Designing a nanobody against a phage integrase SAM-like domain-containing protein

One lysine, near the end of a target helix, sits at the centre of the site we are looking at. The target is a phage integrase SAM-like domain-containing protein from Bacillaceae, possibly a single domain of it. Every structure and outcome here comes from computation, with no affinity measured.

Target sequence: MQLEETIEEYFYHCMDKGFTPKIMKNKRQEIKQIKEFLQEKRGIRELESISVHDLKAYIRLKQKSGLKLEGIVSMWKIIAAFFSWCEKKEYIKENIAKKWKHQRRLIRF

Starting nanobody: EVQLVESGGGLVQAGGSLRLSCAASGFTFSNAFFTWYRQAPGKEREWVAAIDTDSITYYADSVKGRFTISRDNSKNTVYLQMNSLKPEDTAVYYCNVAIVGDGGRMRFYWGQGTQVTVSS

Co-folded model of the target and the binder:
Amino acid sequence: MQLEETIEEYFYHCMDKGFTPKIMKNKRQEIKQIKEFLQEKRGIRELESISVHDLKAYIRLKQKSGLKLEGIVSMWKIIAAFFSWCEKKEYIKENIAKKWKHQRRLIRF
Amino acid sequence: EVQLVESGGGLVQAGGSLRLSCAASGFTFSNAFFTWYRQAPGKEREWVAAIDTDSITYYADSVKGRFTISRDNSKNTVYLQMNSLKPEDTAVYYCNVAIVGDGGRMRFYWGQGTQVTVSS
């Protein structure tokens, strides 16, 4: 399943839920950033190819830049909501965002 | 100004080895995520190898066991050691870096590339 097409479907879903334009802008910015990372740094273009390790690498990149913990938590909530939606749609067998959360409880999301 | 300068390309016989270097400047080297790409004439760019901010390495299946990516923080340089080279490894090799700026926004920067030619 193509990652970019799945993300576009997710944005239509969010628009149907009636999120404000400001909230939608933030969701688009954060999800497009991790999409670009997965595609350009990891060569990943399919949803099913994303592992928990890829999510960790992305978070570490942001942490090392000095992004505050509050910013990391806010960004992660947006990313995790996308993967939860993918699981509910049965596009993925397991929610890798939940797996990461359980393994890395030190990051308070 | 972010700069990436690749070097170490050249002509080599099949089975030979080359080491590519990517000298980086204009950012905090240890905080950056580096990737090697390659592009053969008439083909799309192909992801080859990456090294993350914790020095964990990742490889395309086509190069696993033959190529090794590494970094030297003291020299602000990323390396790609290429062993057991094959004619299909012939390409221009590009270094790419992902950097997160002060606003938390991730940006990508590319080098100019270095030519690798593997003759049979």

Numbering is sequential along each chain, not by an antibody scheme. Our lysine is target Lys41, with Phe37 and Leu61 offering hydrophobic surface and Arg42, Arg60 and Lys64 adding positive charge. Every edit is to the nanobody and is made on the working design, the best so far.

1. With valine in place of Phe34 and phenylalanine in place of Ala98, the design is predicted to bind much more weakly than the start. Ala98 in CDR3 rests against target Lys41, which Phe34 in CDR1 only grazes. A ring at 98 may crowd the lysine, but there is no reliable model to check.

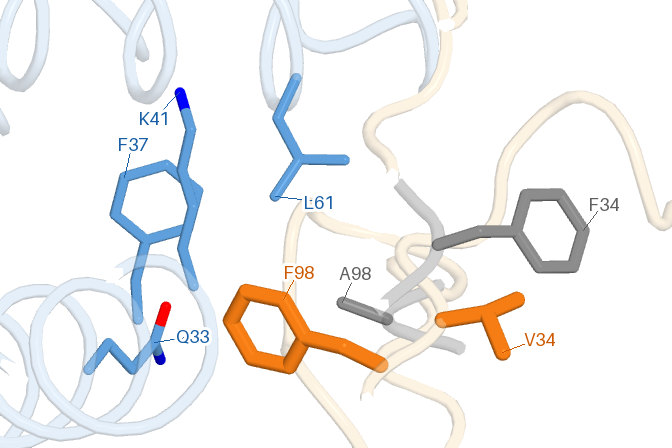
Phenylalanine at 98 and valine at 34 near target Phe37 and Lys41, with old side chains gray, new ones orange and target residues blue. The close-ups each come from a single predicted structure, whose polar contacts are dashed; the text follows the consensus of the predictions, so the two can differ.

2. Tyrosine in place of Ala50 and leucine in place of Val100 make predicted binding far weaker. Ala50 in CDR2 lies beside target Lys41, while Val100 in CDR3 fits against target Leu61, Lys62 and Ser65. The variant cannot be placed confidently, perhaps because of the added bulk.

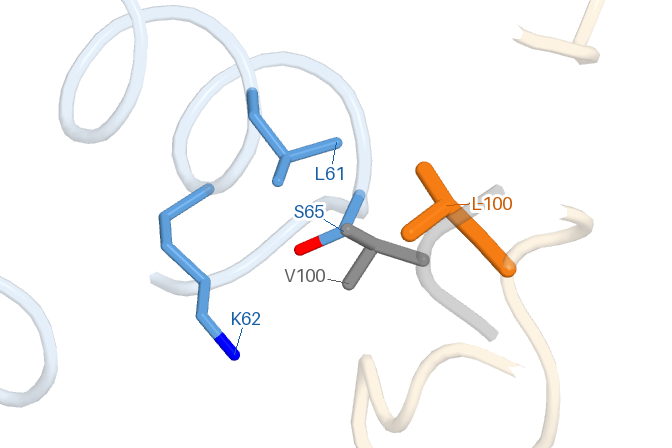
Leucine in place of Val100, with target Leu61, Lys62 and Ser65.

3. Next come tyrosine in place of Phe33, asparagine in place of Arg105 and leucine in place of Met106, and this design is predicted to bind more weakly. Position 33 in CDR1 loses touch with target Arg42. In CDR3, Leu106 trades target Gln33 and Glu36 for Tyr58 and Lys62. Asn105 gains a hydrogen bond to target Gln33, apparently too little to compensate.

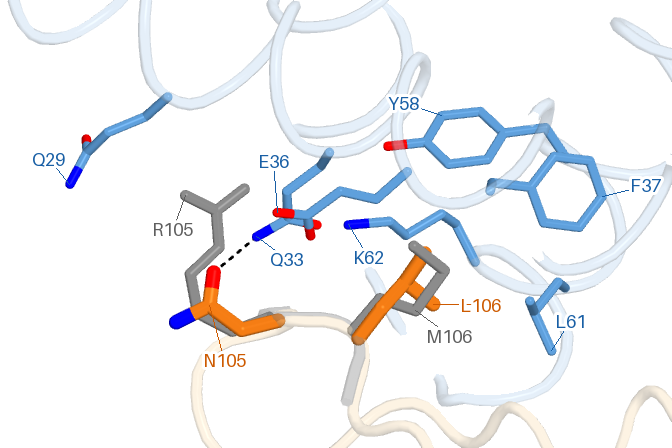
Leucine at 106 and asparagine at 105, with target Gln33, Glu36, Phe37 and Tyr58.

4. Asparagine in place of both Asp54 and Phe108 sharply lowers predicted affinity. Position 54 in CDR2 gives up salt bridges to target Arg60 and Lys64. In CDR3, a ring covering target Glu36, Glu40 and Lys41 gives way to a hydrogen bond to that lysine. Binder Asp52 picks up Arg60, but binder Phe33, Thr35 and Thr53 lose hydrogen bonds.

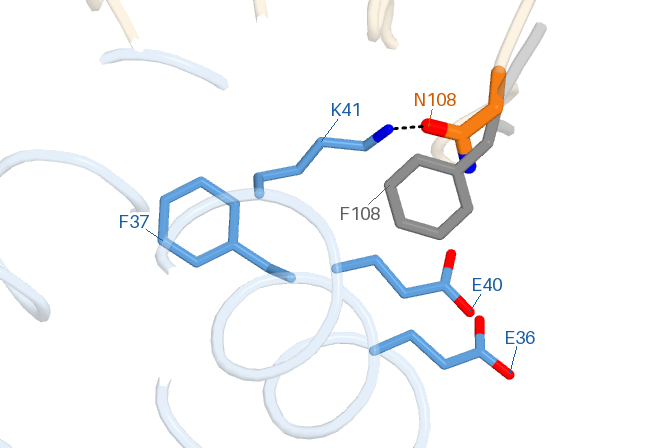
Asparagine in place of Phe108, with target Glu36, Glu40 and Lys41.

5. With aspartate in place of Phe33 and asparagine in place of Asp54, the nanobody is predicted to bind more tightly. Asp33 still touches target Phe37 and Leu61 and adds salt bridges to Lys41 and Arg42. That charge pairing plausibly outweighs the bridges lost at 54, though neither edit is tested alone. Both enter the working design.

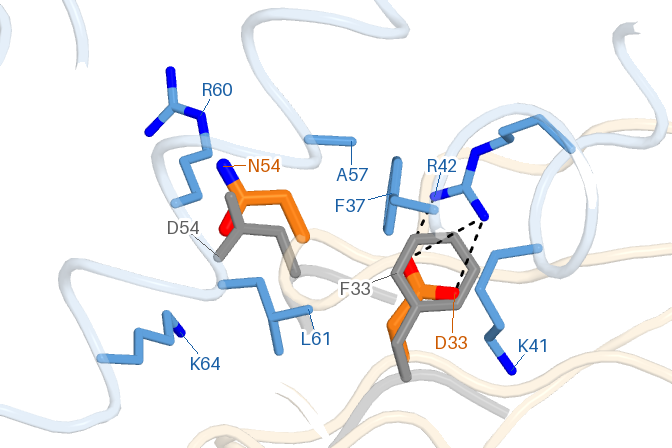
Aspartate at 33 and asparagine at 54, with target Lys41, Arg42, Arg60 and Lys64.

6. Tyrosine in place of Asp33 and aspartate in place of Val97 give much weaker predicted binding than the new working design. No dependable complex emerges. Tyrosine cannot form the salt bridges to target Lys41 and Arg42, and a charge at 97, a CDR3 position that hardly meets the target, may disturb the nanobody itself.

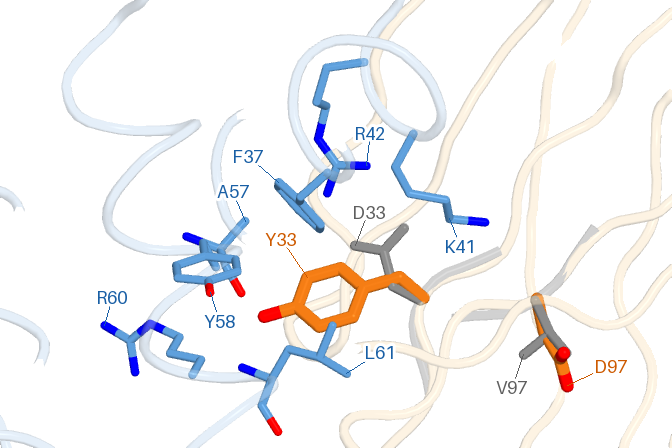
Tyrosine at 33 and aspartate at 97, laid onto the earlier pose near target Lys41 and Arg42.

7. Now take proline in place of Ser30, lysine in place of Asp33 and glutamate in place of Asp52: predicted affinity falls steeply. Ser30 only brushes target Lys64, and Asp52 sits against target Ala57. The new arrangement is uncertain, but a positive charge facing target Lys41 and Arg42 is likely to be repelled.

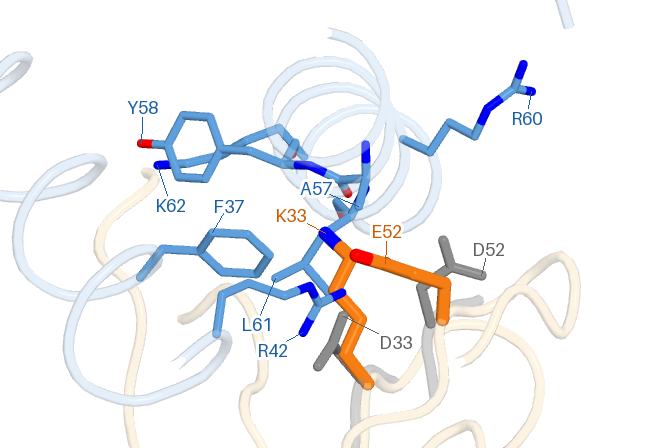
Lysine at 33 and glutamate at 52, overlaid on the earlier pose with target Arg42, Ala57 and Arg60.

8. A design with tyrosine in place of Asp33 and leucine in place of Met106 is expected to bind far more weakly. It has no trustworthy pose. Besides the loss of the acid, branched leucine may not match methionine's reach across target Gln33, Glu36, Phe37 and Leu61.

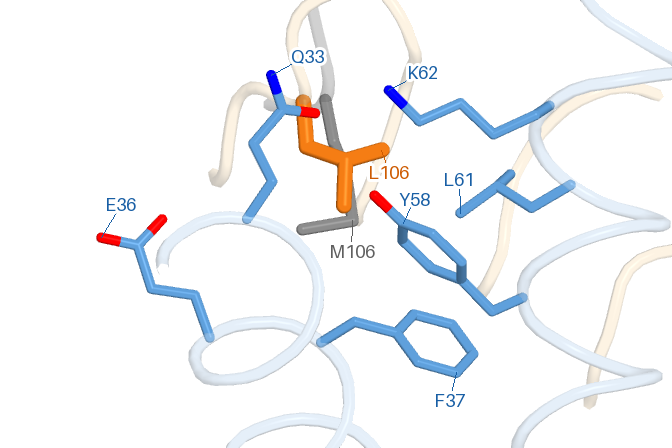
Leucine in place of Met106, with target Gln33, Glu36, Phe37 and Leu61.

9. Threonine in place of Ser30, glutamate in place of Asp33 and lysine in place of Arg105 weaken predicted binding. Positions 30 and 105 remain peripheral. Glu33 keeps the salt bridge to target Arg42 but loses the one to Lys41, along with contact with Leu61, and binder Thr35 loses its bond to the Lys41 backbone. This suggests that length matters as well as charge.

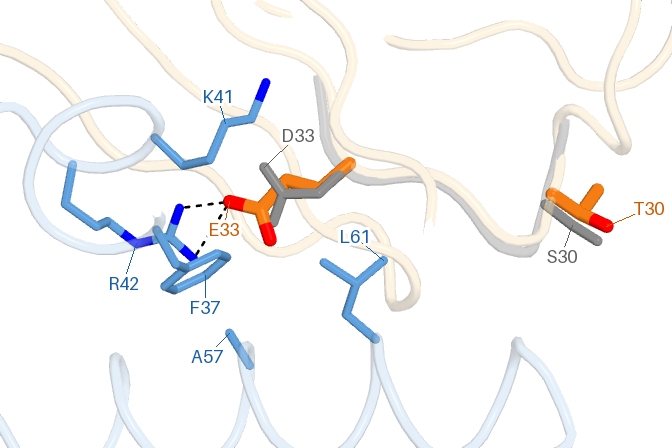
Glutamate at 33 and threonine at 30, with target Lys41, Arg42 and Leu61.

10. With valine in place of Asp33 and tryptophan in place of Ala98, computed binding is much weaker. Both positions face target Lys41 in the working design. We have no firm geometry for the variant, but one edit removes the lysine's charge partner and the other probably crowds it.

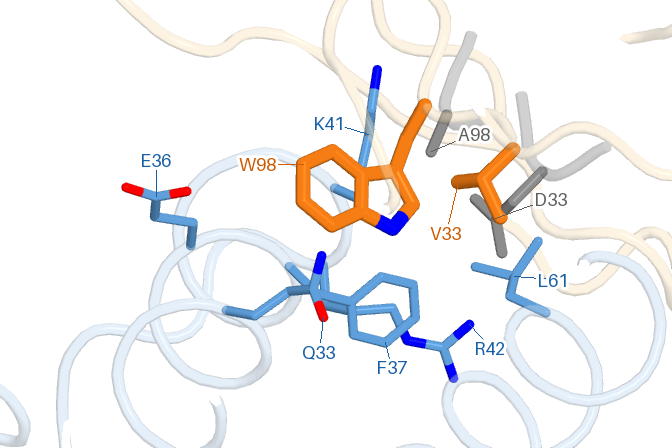
Valine at 33 and tryptophan at 98, with target Phe37, Lys41 and Arg42.

11. Put asparagine in place of Thr35 and serine in place of Ala50, and the design is predicted to bind far more weakly. Thr35 in CDR1 hydrogen-bonds to both backbone and side chain of target Lys41, with binder Ala50 close by. The pose becomes unreliable, hinting that polar groups here need a precise fit.

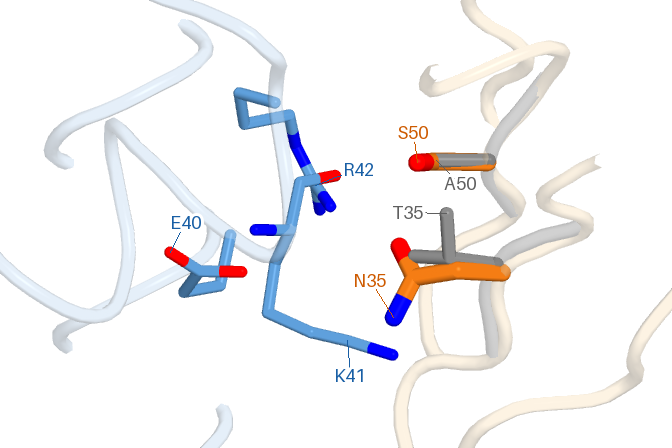
Asparagine at 35 and serine at 50, set on the earlier pose beside target Glu40, Lys41 and Arg42.

12. Leucine in place of Asn31 and alanine in place of Phe34 leave predicted binding about the same. Leu31 in CDR1 still lies against target Lys64 but loses the hydrogen bond to its backbone. Binder Thr53 and Asn54 gain bonds to that lysine, perhaps compensating, while position 34 stays marginal. Neither edit is kept.

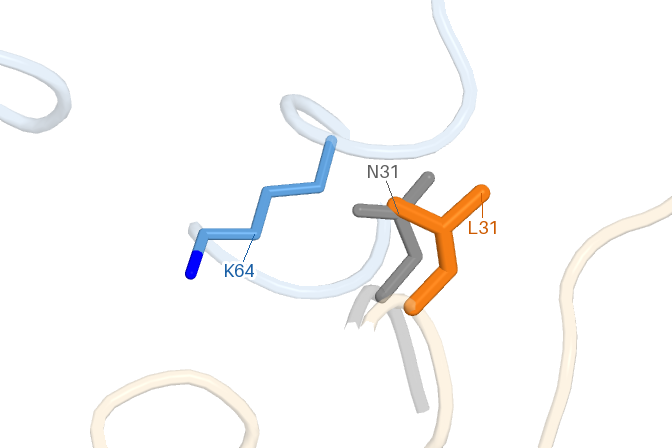
Leucine in place of Asn31, with target Lys64.

13. Proline in place of Thr53, aspartate in place of Asn96 and histidine in place of Arg105 bring a large drop in predicted affinity. Asp96 in CDR3 gains a salt bridge to target Lys41, and His105 stays peripheral. However, both Pro53 in CDR2 and binder Met106 lose contact with target Leu61. Uncovering that leucine may be costly, though the contacts hardly explain so large a drop.

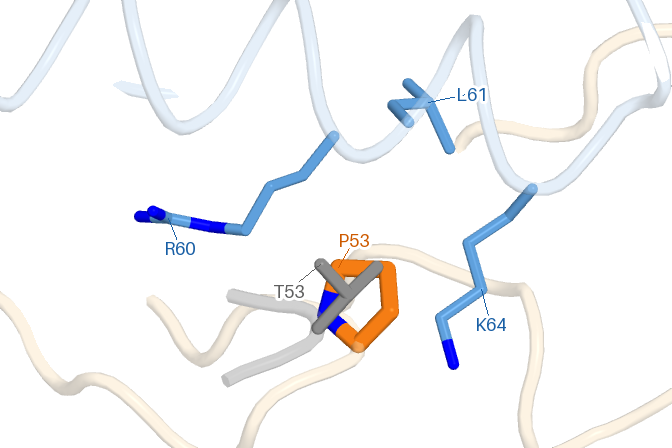
Proline in place of Thr53, with target Arg60, Leu61 and Lys64.

14. With threonine in place of Val97 and asparagine in place of Phe108, the nanobody is predicted to bind much more weakly. Its placement is unresolved. As in design 4, the ring over target Glu36, Glu40 and Lys41 is gone, which suggests its broad surface matters, although another edit accompanies it each time.

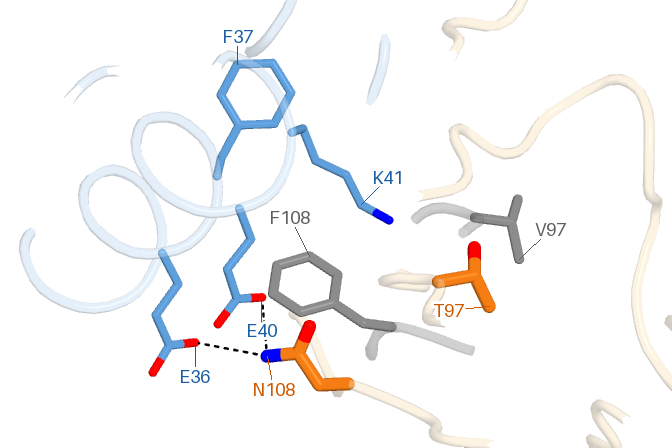
Asparagine at 108 and threonine at 97, with target Glu36, Glu40 and Lys41.

15. Now take tyrosine in place of Phe34, aspartate in place of Asn54 and alanine in place of Gly104: this design is predicted to bind more tightly. Asp54 restores a salt bridge to target Arg60. Tyr34 scarcely meets the target, and Ala104 in CDR3 keeps its backbone bond to target Lys62. Binder Thr35 and Met106 also gain packing against target Lys41 and Tyr58, respectively. The bridge is a plausible contributor, but the edits arrive together, and all are carried forward.

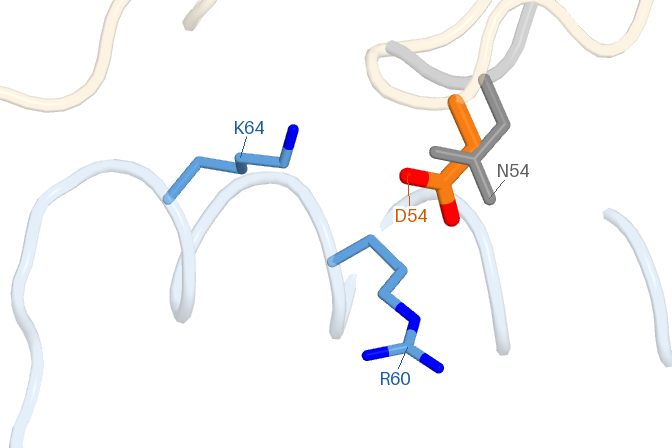
Aspartate in place of Asn54, with target Arg60 and Lys64.

16. Histidine in place of Asp52 and isoleucine in place of Ala104 make modelled binding far weaker than the updated working design's. Asp52 in CDR2 sits against target Ala57, and Ala104 meets target Lys62 through its backbone. Larger side chains may fit poorly, but no credible complex is available to show it.

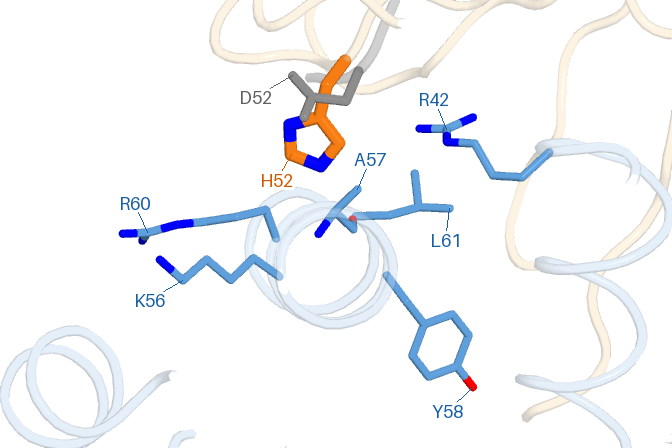
Histidine in place of Asp52, laid onto the earlier pose near target Arg42, Ala57 and Arg60.

17. A design with isoleucine in place of Asp33, tryptophan in place of Tyr34 and leucine in place of Met106 is predicted to bind much more weakly. Its contacts cannot be read with confidence. Isoleucine cannot pair with the charges of target Lys41 and Arg42, and the other edits may add to the cost.

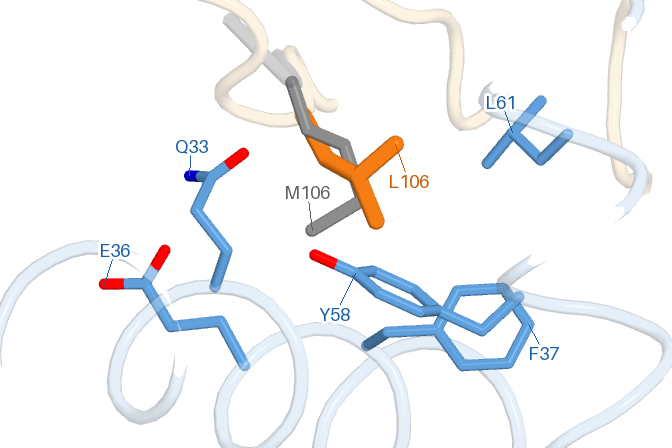
Leucine in place of Met106, overlaid on the earlier pose with target Gln33, Phe37, Tyr58 and Leu61.

The best overall is design 15, which has a confidently modelled interface and is predicted to bind much more tightly than the start. It carries aspartate in place of Phe33, tyrosine in place of Phe34 and alanine in place of Gly104, with position 54 back at its original aspartate.

Final sequence: EVQLVESGGGLVQAGGSLRLSCAASGFTFSNADYTWYRQAPGKEREWVAAIDTDSITYYADSVKGRFTISRDNSKNTVYLQMNSLKPEDTAVYYCNVAIVGDGARMRFYWGQGTQVTVSS

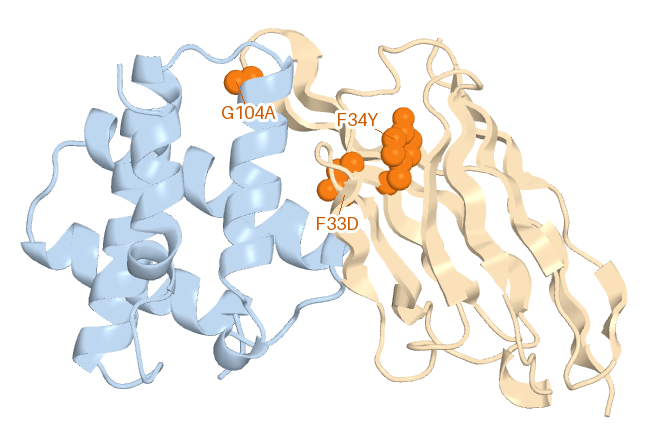
The final complex, with the target pale blue, the binder pale orange and side chains that differ from the start as orange spheres.

So what does this target want? The predictions favor surrounding its Lys41 with a short acid at binder position 33, which also reaches target Arg42, and with hydrogen bonds from binder Thr35, Trp47 and Asn96. A small Ala98 and an aromatic Phe108 complete that enclosure. They also favor a design with Asp54 facing target Arg60, and with binder Thr53, Val100 and the flexible Met106 covering the surface around target Leu61. Binder positions 31 and 34 appear more forgiving.

Because the edits come in groups, the warnings are inferences. The predictions argue against replacing Asp33, even with glutamate, against adding bulk at binder positions 50, 52 or 98, and against giving up Thr35, Met106 or the ring at 108.